# Nanobody variants against a predicted bacterial nucleotidyltransferase

Target, a predicted nucleotidyltransferase from bacteria: MKFGLRQIDLQYIISTISNIDEIEKAIIFGSRAKGNYKQGSDIDIAIVGEKINFSVVARLHSMLEEFSPTPYFFDIVDFTHLEHKDLSEHIQRVGQIIYER

Starting nanobody, numbered sequentially along the chain: EVQLLESGGGEVQPGGSLRLSCAASGFTFRLKPMSWYRQAPGKQREWVSTINDEGETAYAESVKGRFTISRDNAKNTLYLQMSSLRAEDTAVYYCATPEGASKTSLSRLYMAYWGQGTLVTVKP

Predicted structure:
Amino acid sequence: MKFGLRQIDLQYIISTISNIDEIEKAIIFGSRAKGNYKQGSDIDIAIVGEKINFSVVARLHSMLEEFSPTPYFFDIVDFTHLEHKDLSEHIQRVGQIIYER
Amino acid sequence: EVQLLESGGGEVQPGGSLRLSCAASGFTFRLKPMSWYRQAPGKQREWVSTINDEGETAYAESVKGRFTISRDNAKNTLYLQMSSLRAEDTAVYYCATPEGASKTSLSRLYMAYWGQGTLVTVKP
């Protein structure tokens, strides 16, 4: 189990991300990237791409929550346009790339 | 001090309608994205809808076509018009806003301020 996720769940996440052309890279961060997650921890994903906008983030979030058979909650961050210093530093420090085209 | 106060919850029959309101104060409302979340008994809190400062909207798949988010910047009020309600819409509904500015965020991690919630019950 990488990031506390079954391989099939991780592959589903990666496959879903790969179907969105605007996303160039995806990074898992938060407790699942640090390895200190708890049962029921959110899946925190930062996405990278110059063309990412509000509708891209909303579409990915909806696809992950609708099609996943598991009770995970997803947090999706637009890292390219992020204006949050502490979160930017956290993602840079602990983030692990899960997809890159 | 940031305050968010939801109202408009209640009991309704399946197929019915409700309009939720969230009165906001203590920040510059027109510059912030605003979101609705809900938490059903025994379930995790889930995202319902977001409207950003430019008026763009997004909806969870489970509510698309039935719920409409809107905002009135003159009244510092967020709305959720709910129609064609179903039993699975029974939940406590919360409004939320992040600490900083982000036009594209849908992450709970950025929601720094939450209301107390308003209960919506759709009778069987």

All structures and binding outcomes here were computed by a model, and none was measured experimentally.

## CDR3 and the neighbouring CDR2 contacts

Variant 1 took the starting nanobody as its template and swapped Leu106 to Ile and Tyr110 to Arg, which was predicted to be harmful. Leu106 had rested against target Phe54, Val57 and Ala58, and Tyr110 against target Leu82, His84 and Leu87. The variant could not be placed reliably, leaving the responsible swap unclear.

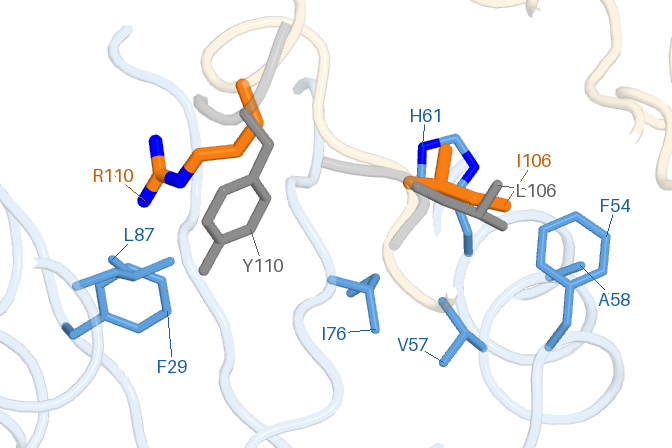
Leu106 to Ile and Tyr110 to Arg near target Phe54, Val57 and Leu87, with old side chains gray, new ones orange and target residues blue. Each close-up shows one of several predicted models, with close polar atoms joined by dashes; a bond that most other predictions lack is treated as absent in the text.

Variant 2, Glu56 to Arg with Leu109 to Phe, was inferior to the template by the score. Glu56 in CDR2 had touched target Phe54, and Leu109 in CDR3 had touched target Asp44. No dependable complex emerged to show what the reversed charge or larger ring did.

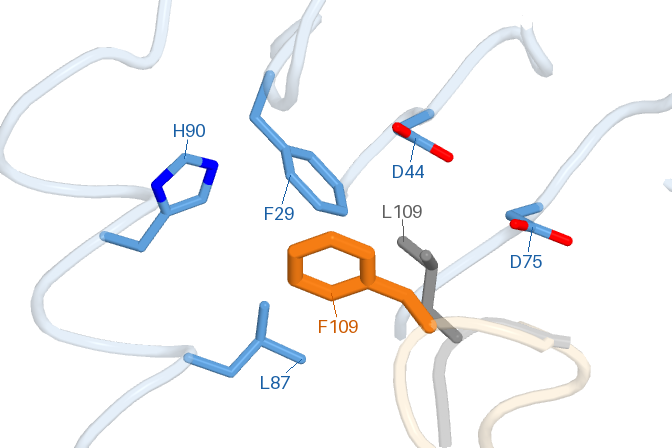
Leu109 to Phe near target Phe29, Asp44 and Leu87.

Swapping Ser107 to Asp and Arg108 to Gly in variant 3 was expected to reduce affinity sharply. Ser107 had contacted target Asp75, while Arg108 made a salt bridge to target Asp42 and a backbone hydrogen bond to target Asp75. The new binding mode was uncertain, but removing a positive charge and adding a negative one probably suited this acidic patch poorly.

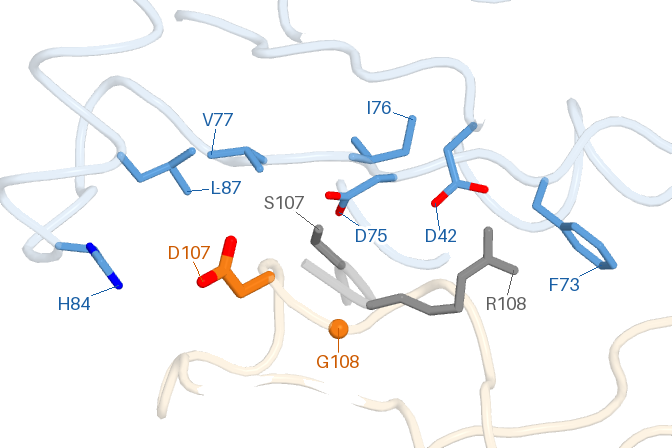
Ser107 to Asp and Arg108 to Gly near target Asp42 and Asp75.

Variant 4 changed binder Ala58 to Leu and Ser107 to Val, and was predicted to be very damaging. The small original side chains had sat against target Phe54 and Asp75, respectively. Either site may have been crowded, though the model gave no trustworthy arrangement to confirm it.

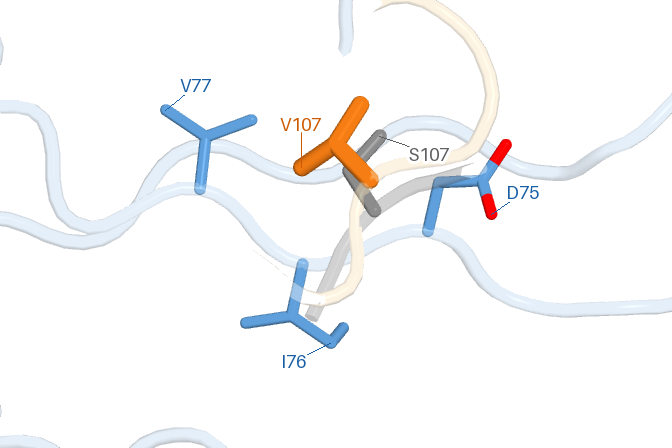
Ser107 to Val beside target Asp75, Ile76 and Val77.

With binder Ala58 to Gln and Ser107 to Lys, variant 5 was far inferior by the score. A lysine beside target Asp75 might have offered a salt bridge, but the nanobody found no convincing placement. The glutamine, replacing a small contact with target Phe54, could equally have been responsible.

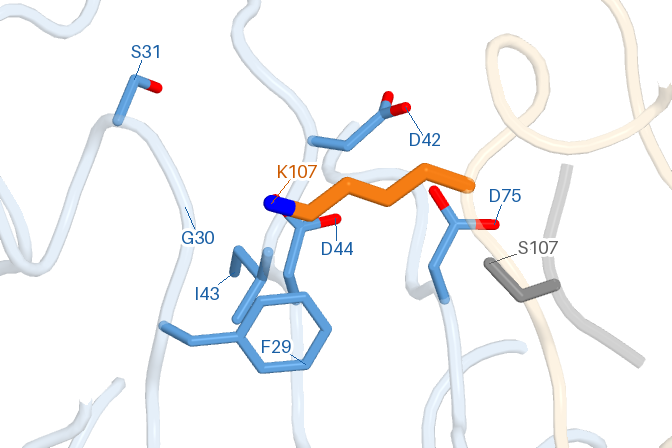
Ser107 to Lys, with the variant laid onto the template's pose, near target Asp42, Asp44 and Asp75.

## CDR3 between the target's helix and strand

Variant 6 swapped Leu106 to Ile and Leu109 to Asn, and was expected to enhance affinity. Ile106 kept target Val57 and Ala58, traded target Phe54 for His61 along the same helix, and formed a backbone-to-backbone hydrogen bond with target Ile76. Branching near the backbone favours extended conformations, which may have helped isoleucine pair with that strand. Asn109 left target Asp44 and hydrogen-bonded to target Asp42 and Asp75, while binder Tyr110 shifted from target Leu82 and His84 to Phe29 and Asp75. Neither swap was isolated, and both were carried into the new template.

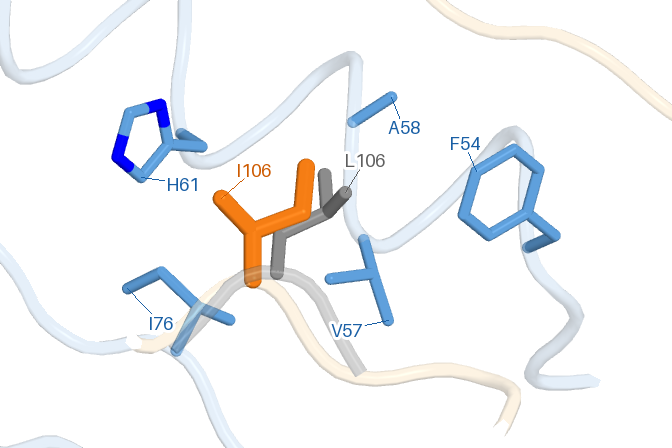
Leu106 to Ile among target Val57, Ala58, His61 and Ile76.

In variant 7, Ile106 to Phe and Ser107 to Gly were predicted to be tolerated, with little net change. Phe106 retained the isoleucine's contacts and also reached target Phe54, whereas Gly107 gave up the serine's hydrogen bond to target Asp75. Gains and losses may have cancelled, and the template was kept.

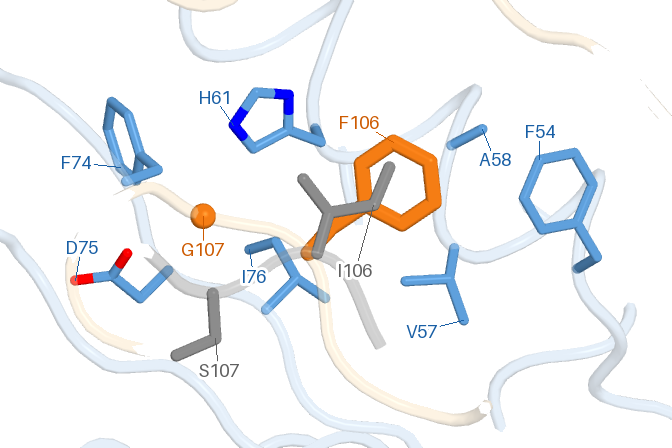
Ile106 to Phe and Ser107 to Gly near target Phe54, His61 and Asp75.

Variant 8, Thr104 to Met with Ile106 to Thr, was predicted to be severely harmful. Thr104 had touched target Phe54 and hydrogen-bonded to target Asp78. The new contacts could not be established, but a smaller, polar residue at 106 plausibly fitted poorly against target Val57 and Ala58.

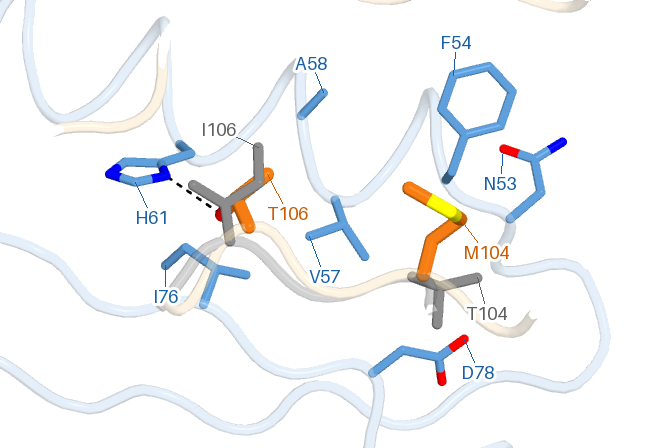
Thr104 to Met and Ile106 to Thr near target Phe54, Val57 and Asp78.

## CDR3 along the acidic surface

Ser107 to Met and Arg108 to Pro, in variant 9, were expected to reduce affinity. Met107 lay against target Val77 instead of hydrogen-bonding to target Asp75. Pro108 touched that aspartate but, lacking both a charge and a backbone NH, lost the hydrogen bond to it and the salt bridge to target Asp42. A new bond from binder Tyr110 to target Asp44 apparently did not compensate.

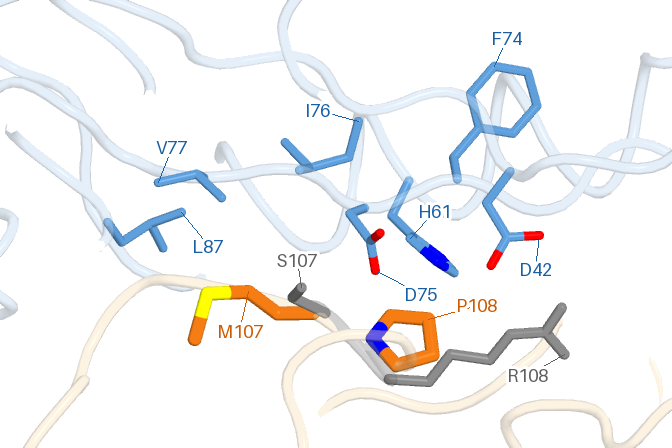
Ser107 to Met and Arg108 to Pro near target Asp42, Asp75 and Val77.

Variant 10 combined Gly100 to Ser with Tyr110 to Lys and was greatly inferior by the score. Gly100 had only grazed target His84, while Tyr110 had lain against target Phe29, Asp75 and Leu87. Losing the aromatic ring or glycine's flexibility could have mattered, but the complex was too uncertain to tell.

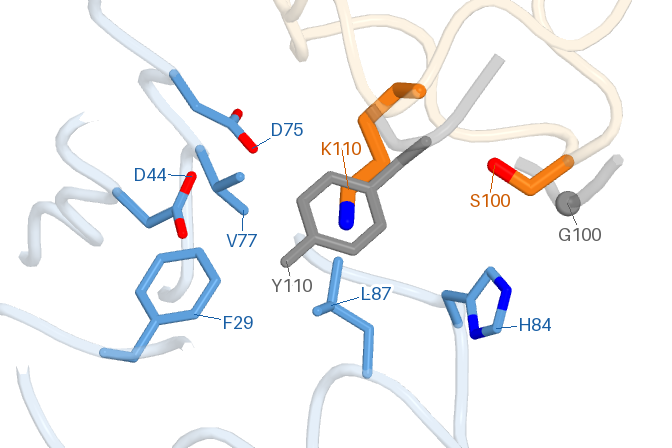
Gly100 to Ser and Tyr110 to Lys near target Phe29, His84 and Leu87.

For variant 11, Ser105 to Phe and Asn109 to Lys were predicted to be damaging. Phe105 still touched target Val77 but lost the serine's hydrogen bond to the backbone of target Asp78. Lys109 exchanged hydrogen bonds with target Asp42 and Asp75 for a salt bridge to target Asp44, and binder Ser107 lost its bond to target Asp75. The new charge pair seemed insufficient to replace that network.

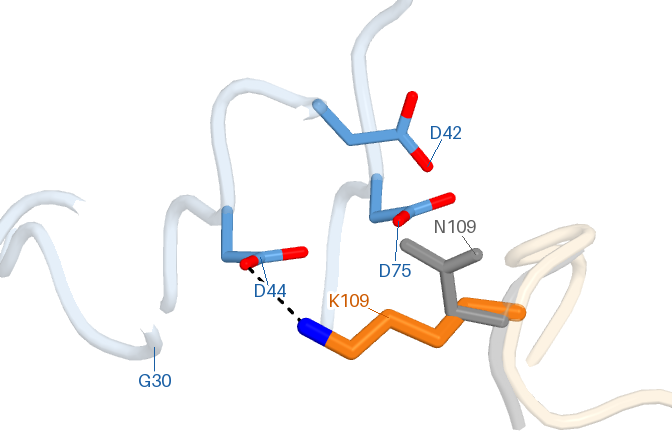
Asn109 to Lys beside target Asp42, Asp44 and Asp75.

Variant 12 swapped Thr104 to Gln and Arg108 to Asn, and was expected to reduce affinity. Gln104 touched target Asn53 and Asp78 but lacked the threonine's hydrogen bond and its contact with target Phe54. Asn108 kept the backbone bond to target Asp75, yet left target Phe73 and offered target Asp42 only a neutral hydrogen bond, probably a poorer match than a salt bridge.

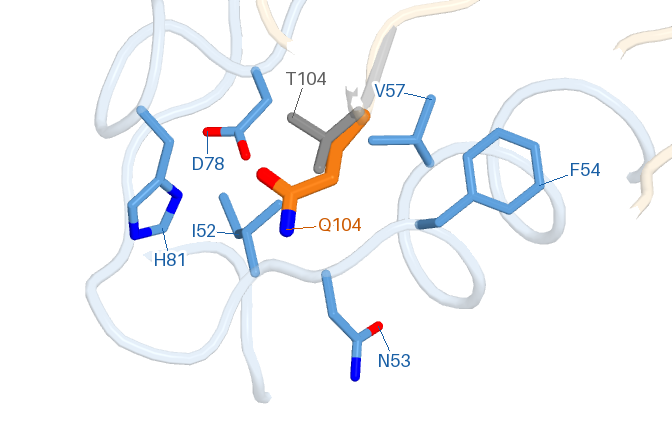
Thr104 to Gln near target Asn53, Phe54 and Asp78.

## The surfaces around target Phe54 and Leu87

Binder Ala58 to Met and Ser107 to Asn made variant 13, which was predicted to be highly damaging. No reliable structure showed what replaced their contacts with target Phe54 and Asp75. As in variants 4 and 5, both small residues had grown together, suggesting limited room at one site or both.

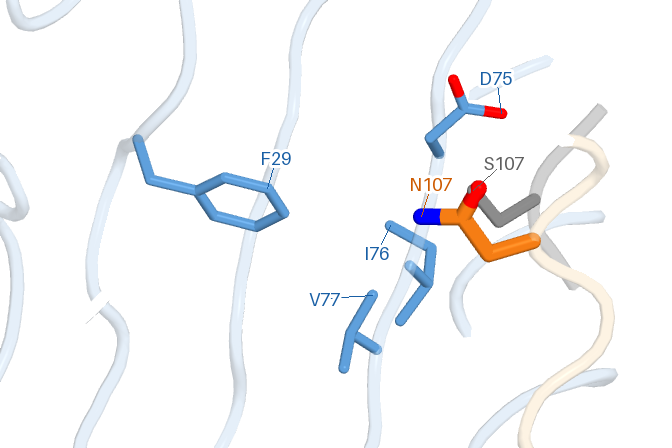
Ser107 to Asn near target Asp75, Ile76 and Val77.

Variant 14, Thr104 to Leu with Ser107 to Gly, was predicted to be harmless but no real gain. Leu104 touched target Phe54, Asp78 and His81, and a bond between backbones replaced the threonine's hydrogen bond to that aspartate. The extra packing may have offset the bonds lost from binder Ser105 to target Asp78 and from binder Ser107 to target Asp75. The template stayed unchanged.

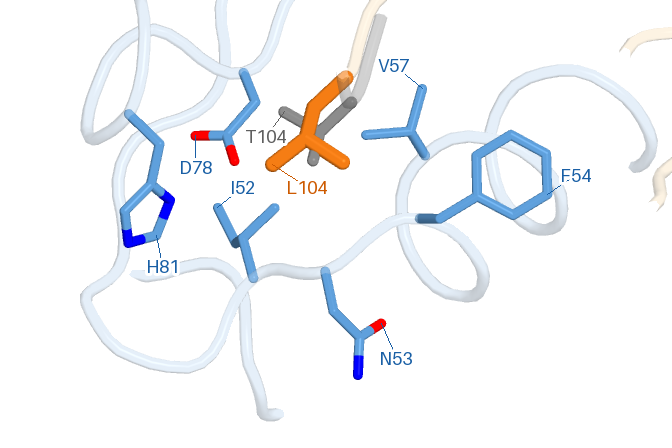
Thr104 to Leu among target Phe54, Asp78 and His81.

In variant 15, Lys103 to His and Asn109 to Leu were predicted to be advantageous. Lys103 had only brushed target Phe54, and His103 made no lasting contact. Leu109 gave up the hydrogen bonds to target Asp42 and Asp75 and settled against target Phe29 and Leu87, more natural partners for leucine than the aspartate it had met in the starting design. In the framework, binder Glu46 gained contact with target Phe73, and binder Lys64 bonded to target Ser62. Hydrophobic burial was a plausible explanation, though an indirect effect of His103 remained possible. This variant became the template.

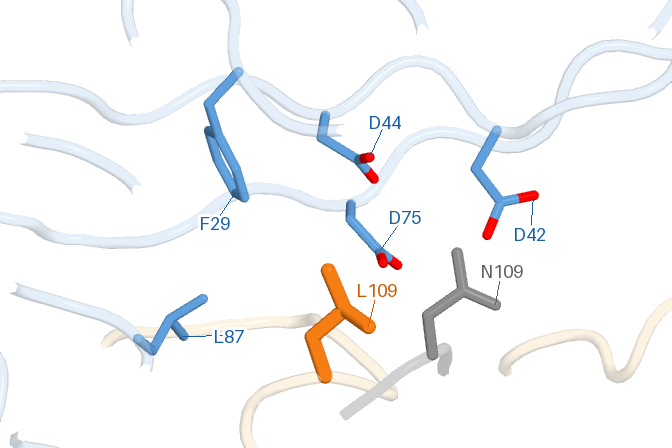
Asn109 to Leu near target Phe29, Asp42, Asp75 and Leu87.

Variant 16 carried Thr104 to Gln and Ser107 to Ala, and was inferior by the score. Gln104 still touched target Asp78 but lost the hydrogen bond to it and the contacts with target Asn53 and Phe54. Ala107 stayed against target Asp75, while binder Leu109 slipped off target Phe29. The losses pointed toward position 104 without isolating it.

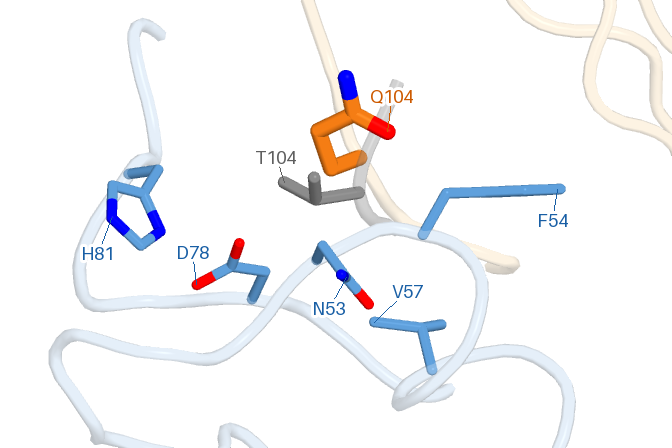
Thr104 to Gln beside target Asn53, Phe54 and Asp78.

Glu56 to Tyr and Ile106 to Tyr, in variant 17, were expected to reduce affinity greatly. Glu56 had contacted target Phe54, and Ile106 had bridged the target's helix and strand. The variant's placement was unresolved. Since phenylalanine had been accommodated at 106 alongside Gly107, ring size alone seemed an incomplete explanation; the added hydroxyl, the retained Ser107 or the swap at 56 might have mattered.

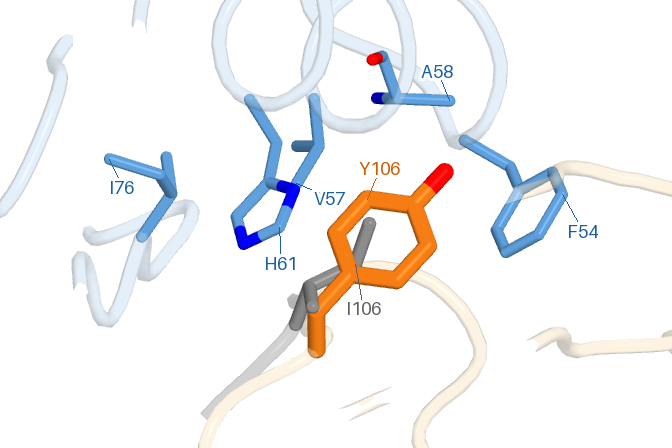
Ile106 to Tyr among target Phe54, Val57, His61 and Ile76.

## The whole interface

The best design overall was variant 15: EVQLLESGGGEVQPGGSLRLSCAASGFTFRLKPMSWYRQAPGKQREWVSTINDEGETAYAESVKGRFTISRDNAKNTLYLQMSSLRAEDTAVYYCATPEGASHTSISRLYMAYWGQGTLVTVKP

It differed from the start only by Lys103 to His and Leu106 to Ile, because position 109 had returned to leucine. It was far superior to the start by the score, and its interface was predicted with moderate confidence.

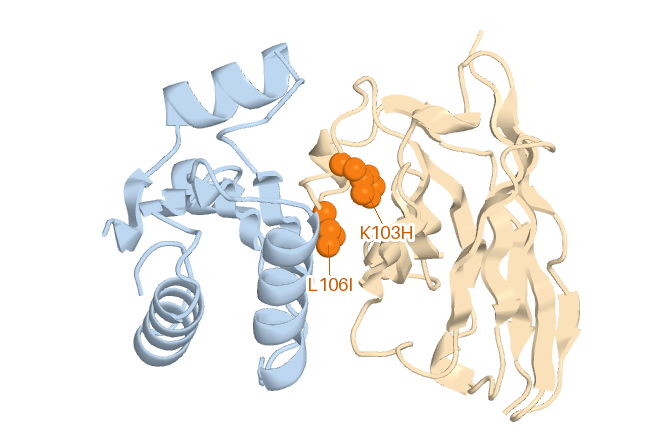
The final complex, with the target pale blue, the binder pale orange and side chains that differ from the start as orange spheres.

The predictions favoured a CDR3 whose residues 104 to 110 followed the target strand around Asp75 to Asp78, although paired swaps left each individual preference an inference. Binder position 106 suited a hydrophobic side chain against the target helix, isoleucine or possibly phenylalanine, with its backbone bonded to target Ile76. Threonine or leucine at 104 spanned target Phe54 and Asp78, and Arg108 supplied a positive charge for target Asp42. Serine was retained at 105, and serine or glycine served at 107. Leu109 reached target Phe29 and Leu87, with asparagine a workable polar alternative, and aromatic Tyr110 covered target Leu82 and His84.

The predictions disfavoured variants that enlarged binder positions 58 and 107 together, replaced Glu56 or Arg108, put glutamine at 104 or placed a hydroxyl at 106. Variants adding lysine or arginine at 107, 109 or 110 also fared poorly, so the target's acidic surface did not appear to reward extra positive charge on its own.